The binder in this study covered a largely hydrophobic stretch of the addiction module toxin RelE from Alcaligenaceae. That surface took in the target's N-terminal loop, the exposed strand that follows it, and the helices on either side.

The target sequence: MIDPLLGIAELPTFSRSADTLMSLTERHDLITYLAEHPKAGDVMEGTGGVRKLRWRRGSQGKSSGVRVIYYFHNELMPLYLLSLYAKGDKANLTQRERNELAGLVNVLVQIGKGKKV

The starting design, a 67-residue minibinder: MKIVPVEIYKDGNDLIIDADLSGLSKEELKRVKEQIKLAKKAQKELLKKFPKNEDLYKEIKLYVLLR

The binder's third strand paired with the target's strand at Ile8 and Glu10, while its helix lay across target Pro78, Tyr80, Leu104, Val107 and Ile111. Each trial made substitutions in the best binder so far, called the reference. All structures and binding effects here are computed estimates that only experiments could confirm.

Trial 1 changed isoleucine 3 to glycine and lysine 49 to arginine, which in silico left affinity about the same. Glycine gave up the isoleucine's contact with target His28, while arginine rested against target Val107 as lysine had. Both basic residues have a long hydrocarbon stem, which may be all the valine needs. The starting design remained the reference.

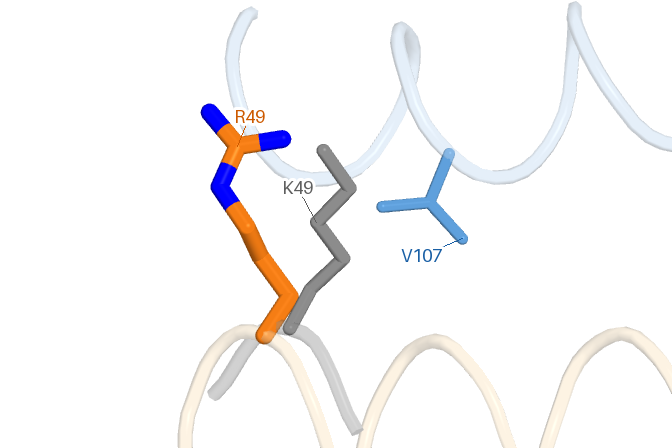
Binder lysine 49 to arginine beside target Val107, with the old side chain in gray, the new one in orange and target residues in blue. Each close-up shows one of several predicted models, with close polar atoms joined by dashes; the description keeps to bonds found in a majority of the models.

In trial 2, the variant with lysine 61 to glutamate and leucine 65 to glutamine was predicted to be a far weaker binder. Leu65 had nestled among target Leu5, Ile31 and Ala35, but glutamine left them to hydrogen-bond with target Thr32. Glu61 kept the backbone bond to target Glu10 while losing the packing against it. One new polar bond was probably poor payment for vacating a greasy patch, though either substitution could have contributed.

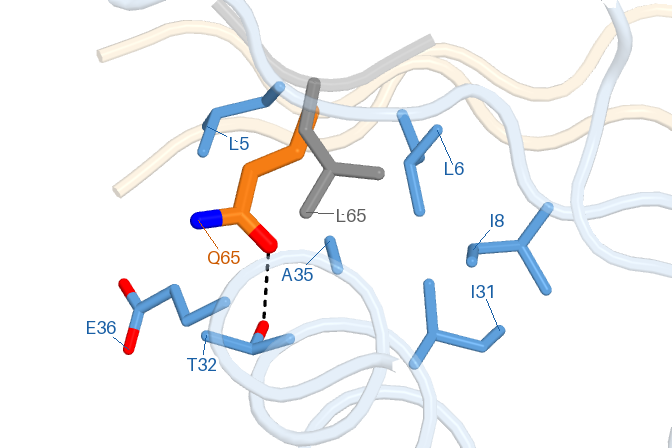
Binder leucine 65 to glutamine, near target Leu5, Ile31, Thr32 and Ala35.

Swapping glutamine 35 to leucine and leucine 38 to histidine in trial 3 weakened predicted binding. Leu35 touched target Gly7, Met77 and Pro78 but could not make glutamine's hydrogen bond to the backbone of target Leu76. His38 hydrogen-bonded to target Tyr80 and the backbone of Leu108, while binder Arg67 lost its salt bridge to target Glu36. With both gains and losses, the contacts offered no clear explanation.

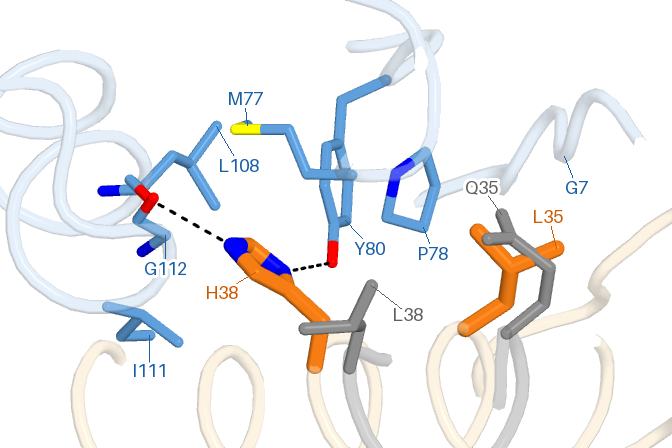
Binder glutamine 35 to leucine and leucine 38 to histidine, near target Met77, Pro78, Tyr80 and Leu108.

For trial 4, glutamate 59 to lysine with leucine 65 to methionine, the computed verdict was essentially no change. Position 59 only grazed the target with either charge. Met65 kept the contacts with target Ile31 and Ala35, traded Leu5 for Leu6 and Ile8, and made a backbone bond to Leu6. A flexible, nonpolar side chain seemed a fair stand-in for leucine.

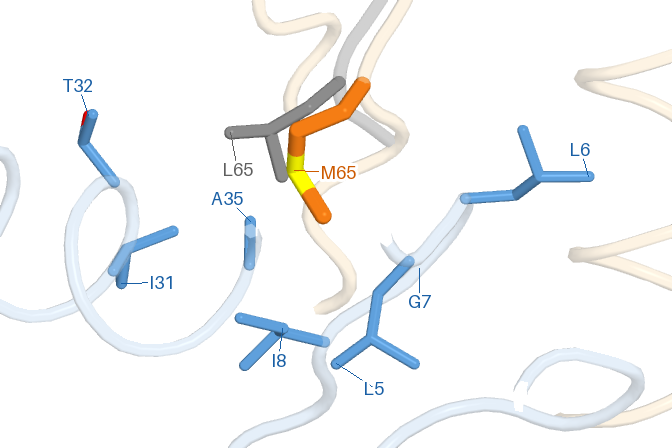
Binder leucine 65 to methionine, among target Leu6, Ile8, Ile31 and Ala35.

With leucine 46 to methionine and glutamate 59 to histidine, the binder of trial 5 held the target more firmly in the model. Leu46 had touched target Leu104 and Val107, whereas methionine bridged Leu104 and Leu11, linking the target's helix to its strand. His59 stayed on the fringe. The longer reach of methionine was a plausible cause, although removing a negative charge near target Glu10 may also have helped. Both substitutions were carried into the new reference.

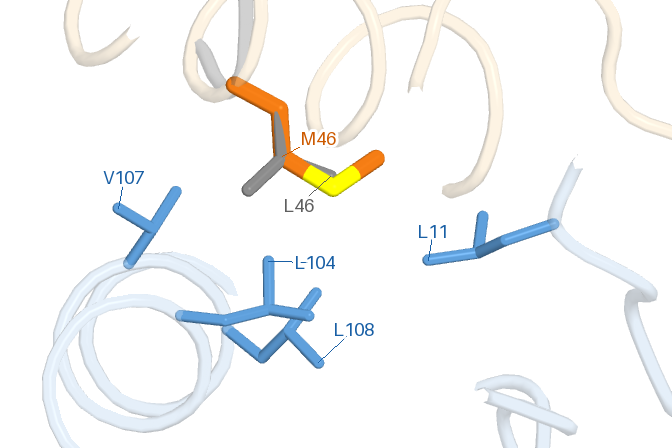
Binder leucine 46 to methionine, with target Leu11, Leu104, Val107 and Leu108.

Given methionine 1 to isoleucine and phenylalanine 50 to arginine in trial 6, the model expected diminished binding. Met1 had lain against target Thr32 and Ala35, but isoleucine merely brushed Thr32. Phe50 had covered target Leu104 and Val107, and arginine let go of Leu104 to lie against Gly103 and Val107. A charged group probably made a poorer cover for these hydrophobic residues, though the loss at position 1 could also have mattered.

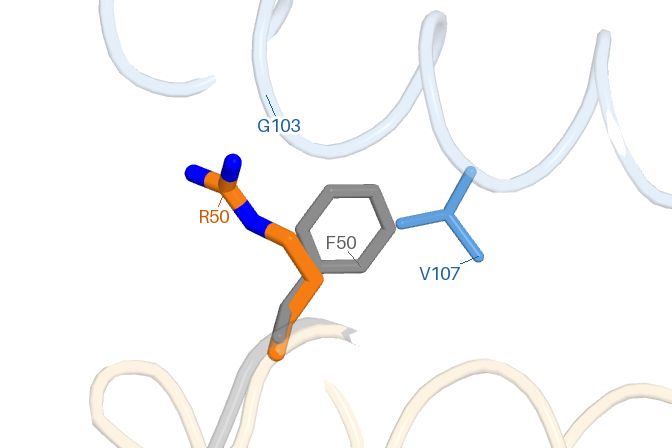
Binder phenylalanine 50 to arginine beside target Gly103 and Val107, with the old binder laid onto the new pose.

Trial 7 changed aspartate 11 to glutamate and leucine 66 to phenylalanine, and in silico affinity rose. Position 11 had no lasting contact in either form. Leu66 had none either, but the larger phenylalanine reached Ile2 and Pro4 in the target's N-terminal loop. Binder Glu27 also gained a hydrogen bond to the backbone of target Met1 and a contact with Ile2. Aromatic rings sit well against proline, so Phe66 may have helped settle this loop, though it was not tested alone. The pair was kept, and this design became the reference.

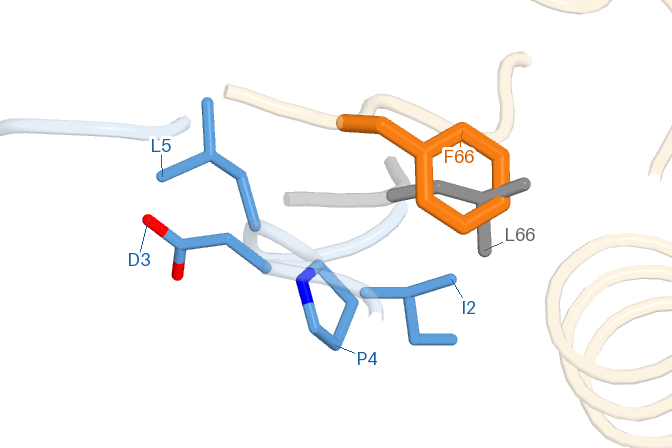
Binder leucine 66 to phenylalanine, alongside target Ile2, Asp3, Pro4 and Leu5.

The trial 8 variant, glutamine 35 to histidine plus lysine 61 to isoleucine, was a weaker binder by prediction. Position 35 made only glancing contact before and after. Ile61 preserved the backbone bond and packing with target Glu10, dropped the contact with Ser15, and removed a positive charge near target Arg27. Elsewhere, binder Glu27 and Arg31 lost their hydrogen bonds to the target's N-terminal loop, which may have accounted for the decline.

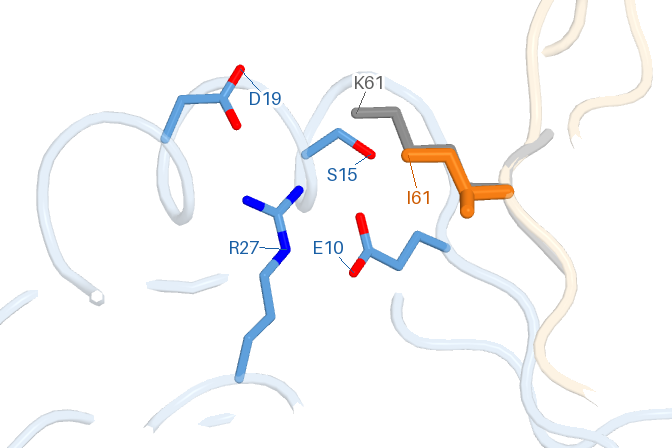
Binder lysine 61 to isoleucine, with target Glu10, Ser15, Asp19 and Arg27.

Exchanging glutamine 35 to asparagine and phenylalanine 66 to histidine in trial 9 left a much weaker binder in the calculations. Asn35 skimmed target Gly7 and Pro78, as glutamine had. His66, however, failed to hold target Ile2 and Pro4, and binder Glu27 lost its grip on the same loop. This fitted the idea that position 66 needed a large, nonpolar ring, although the asparagine could not be cleared of blame.

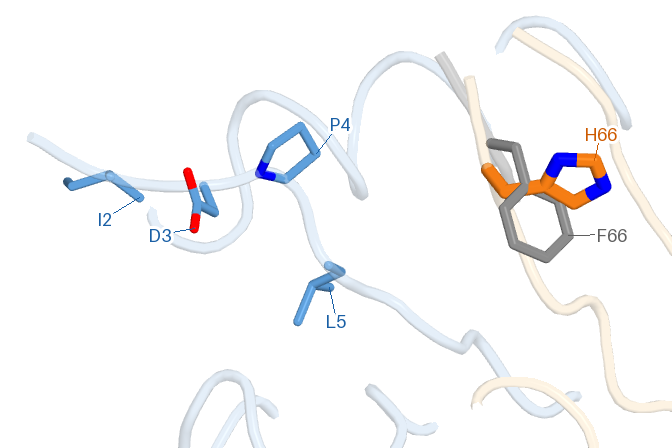
Binder phenylalanine 66 to histidine, near target Ile2 and Pro4.

Trial 10 paired arginine 31 to leucine with leucine 65 to tyrosine, and the predicted result was a steep loss of binding. Leu31 touched target Leu5 but could not replace arginine's hydrogen bond to that residue's backbone. Tyr65 left target Leu5 and Ile31 for Thr32 and Ala35, hydrogen-bonded to Glu36, and shifted its backbone pairing from Leu5 to Leu6. The ring may have been too bulky for leucine's niche, with the lost arginine bond perhaps adding to the cost.

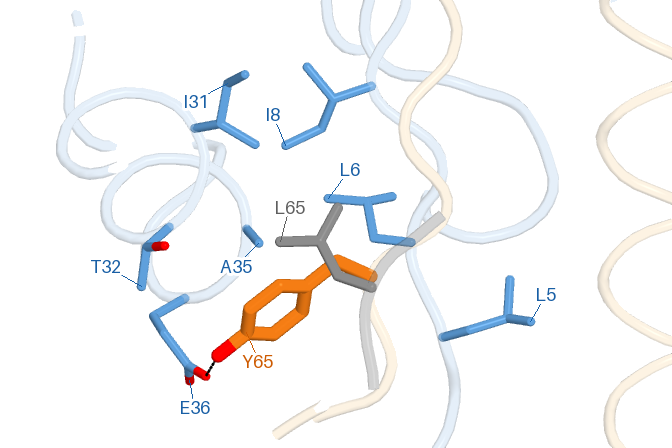
Binder leucine 65 to tyrosine, with target Leu5, Ile31, Thr32, Ala35 and Glu36.

With asparagine 13 to aspartate and lysine 61 to isoleucine in trial 11, the modelled binder held on about as firmly as the reference. Position 13 made no stable contact either way, and Ile61 again kept the backbone bond and packing with target Glu10. Since isoleucine was tolerated here, the histidine at position 35 became the likelier cause of the decline in trial 8.

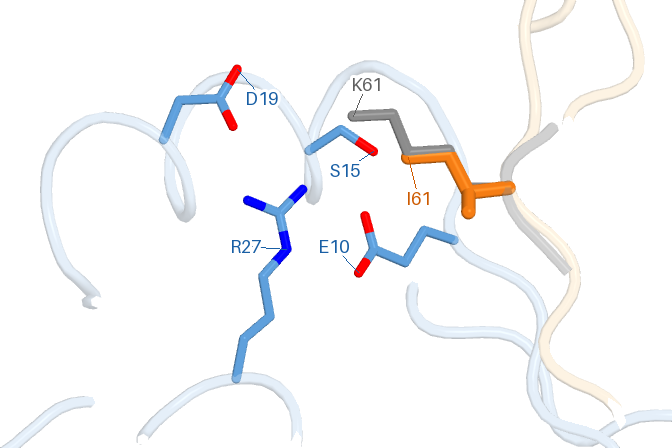
Binder lysine 61 to isoleucine, beside target Glu10, Ser15 and Arg27.

Given phenylalanine 50 to isoleucine and leucine 65 to proline in trial 12, the model expected sharply reduced binding. The smaller Ile50 kept target Leu104 but lost Val107. Pro65 touched target Leu5 and Leu6, yet lost Ile31 and the backbone bond to Leu5. Proline has no amide hydrogen to donate and fits poorly in strands, so it may have disturbed the pairing while isoleucine thinned the hydrophobic cover at the other end.

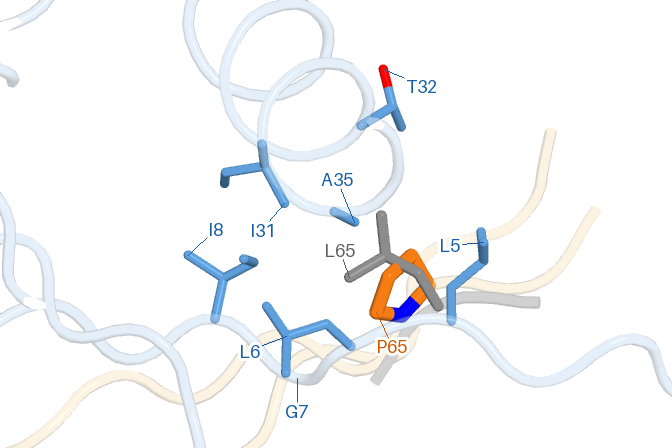
Binder leucine 65 to proline, near target Leu5, Leu6 and Ile31.

Trial 13 changed serine 25 to leucine and methionine 46 to glutamine, which lowered affinity in silico. Ser25 had been just within reach of target Ile2, and leucine made no lasting contact. Gln46 touched target Leu104 and Val107 but not Leu11. Glutamine is close to methionine in length, so its polar tip was a plausible liability among these leucines. Binder Glu27, close to the other substitution, also lost its contacts with the target's N-terminal loop.

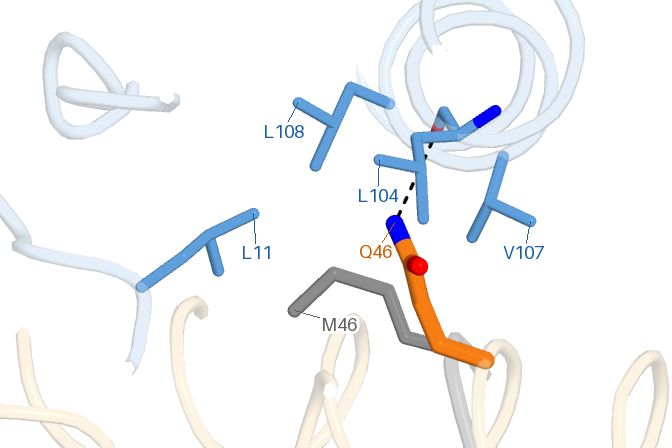
Binder methionine 46 to glutamine, with target Leu11, Leu104 and Val107.

The variant in trial 14, lysine 61 to glutamate with leucine 65 to tyrosine, was computed to bind far more weakly. Glu61 formed a salt bridge with target Arg27 but also brought its negative charge close to target Glu10. Tyr65 again abandoned target Leu5 and Ile31 for Thr32 and Ala35. Tyrosine had now accompanied a large drop with different partners, which cast suspicion on it, but the same was true of Glu61.

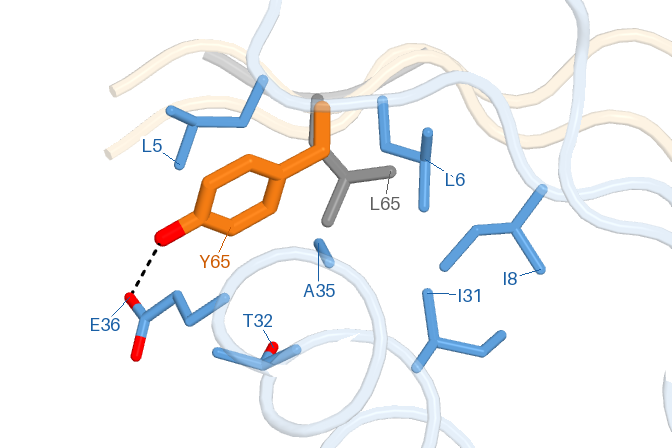
Binder leucine 65 to tyrosine, among target Leu5, Leu6, Ile31, Thr32 and Ala35.

Swapping phenylalanine 50 to lysine and arginine 67 to asparagine in trial 15 made for a far weaker predicted binder. Lys50 no longer held target Leu104 or Val107, and binder Tyr57 slipped off target Leu11. Asn67 kept the backbone bond to target Asp3 and hydrogen-bonded to it, but being neutral it could not sustain arginine's salt bridges with Asp3 and Glu36. Losing both a hydrophobic anchor and a charged one probably explained the size of the drop.

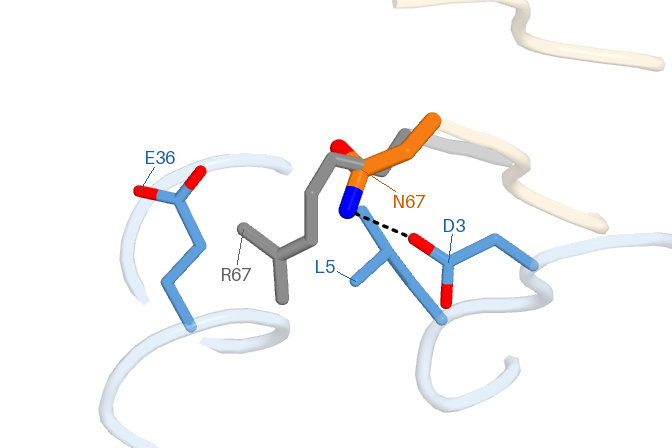
Binder arginine 67 to asparagine, with target Asp3, Leu5 and Glu36.

For trial 16, serine 25 to methionine with leucine 65 to histidine, the computed verdict was weaker binding. Met25 found no steady partner. His65 behaved like tyrosine, moving from target Leu5 and Ile31 to Thr32 and Ala35 and pairing its backbone with Leu6. Binder Glu27 and Arg31 also lost hydrogen bonds to the target's N-terminal loop. Methionine at 65 had paired with Leu6 at no apparent cost, so the polar ring leaving Ile31 seemed a likelier problem than the backbone shift.

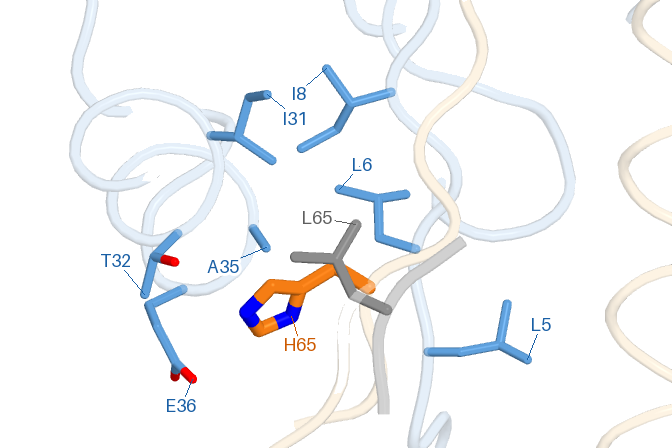
Binder leucine 65 to histidine, near target Leu5, Ile31, Thr32 and Ala35.

With alanine 42 to leucine and leucine 62 to phenylalanine in trial 17, the binder held the target much less firmly in the model. Both larger side chains touched more of the target: Leu42 added Pro78 and Ile111 to alanine's contact with Tyr80, and Phe62 added Gly7, Ile8 and Ala9 to leucine's contact with Pro78. Yet binder Met46 lost target Leu11, and binder Glu27 and Arg31 lost hydrogen bonds to the N-terminal loop. Extra bulk in the middle may have pried the surrounding interface apart.

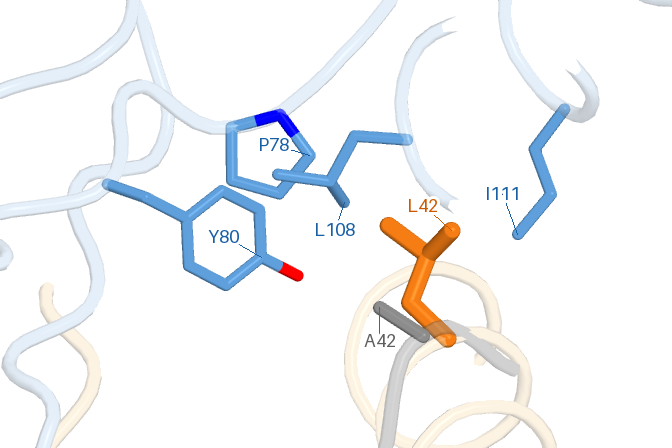
Binder alanine 42 to leucine, with target Pro78, Tyr80, Leu108 and Ile111.

Given aspartate 55 to glutamate and lysine 61 to isoleucine in trial 18, the model expected binding to be largely unaltered. Position 55 stayed at the margin near target Pro12, and Ile61 once more kept the backbone bond and packing with target Glu10. These apparently mattered more than lysine's charge. The reference stayed as it was.

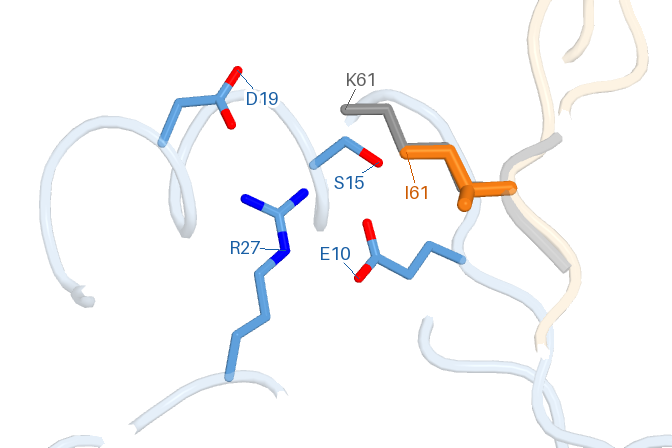
Binder lysine 61 to isoleucine, near target Glu10, Ser15, Asp19 and Arg27.

The best design overall was the one from trial 7, carrying aspartate 11 to glutamate, leucine 46 to methionine, glutamate 59 to histidine and leucine 66 to phenylalanine. It was predicted to bind far better than the starting design, with a confidently modelled interface.

Its sequence: MKIVPVEIYKEGNDLIIDADLSGLSKEELKRVKEQIKLAKKAQKEMLKKFPKNEDLYKHIKLYVLFR

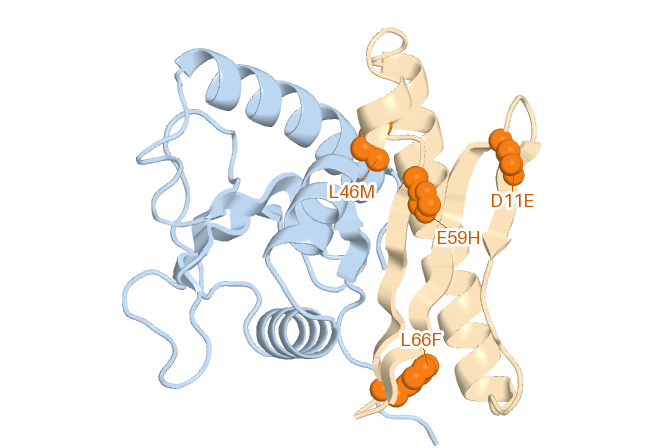
The whole final complex, with the target in pale blue, the binder in pale orange and the side chains that differ from the start as orange spheres.

Because substitutions came in pairs, the lessons for single positions are inferences. The predictions favored a binder whose strand paired with the target's backbone through positions 61, 63, 65 and 67, with hydrophobic anchors at both ends. At one end, they favored methionine at 46 between target Leu11 and Leu104, and phenylalanine at 50 over Leu104 and Val107. At the other, they favored leucine or methionine at 65 against target Ile31, and phenylalanine at 66 against Ile2 and Pro4. The best design also used Glu27 and Arg31 to hydrogen-bond to the target's N-terminal loop, and Arg67 to meet target Asp3 and Glu36.

Binder positions 13, 49, 55 and 59 tolerated the changes tried, and position 61 accepted isoleucine. The predictions argued against polar or charged residues at 46, 50 and 66, against polar, aromatic or proline residues at 65, and against enlarging 42 and 62 together. Designs with glutamate at 61, or without glutamine at 35 or serine at 25, also fared worse. New hydrogen bonds and salt bridges did not rescue predicted binding when a hydrophobic anchor was given up.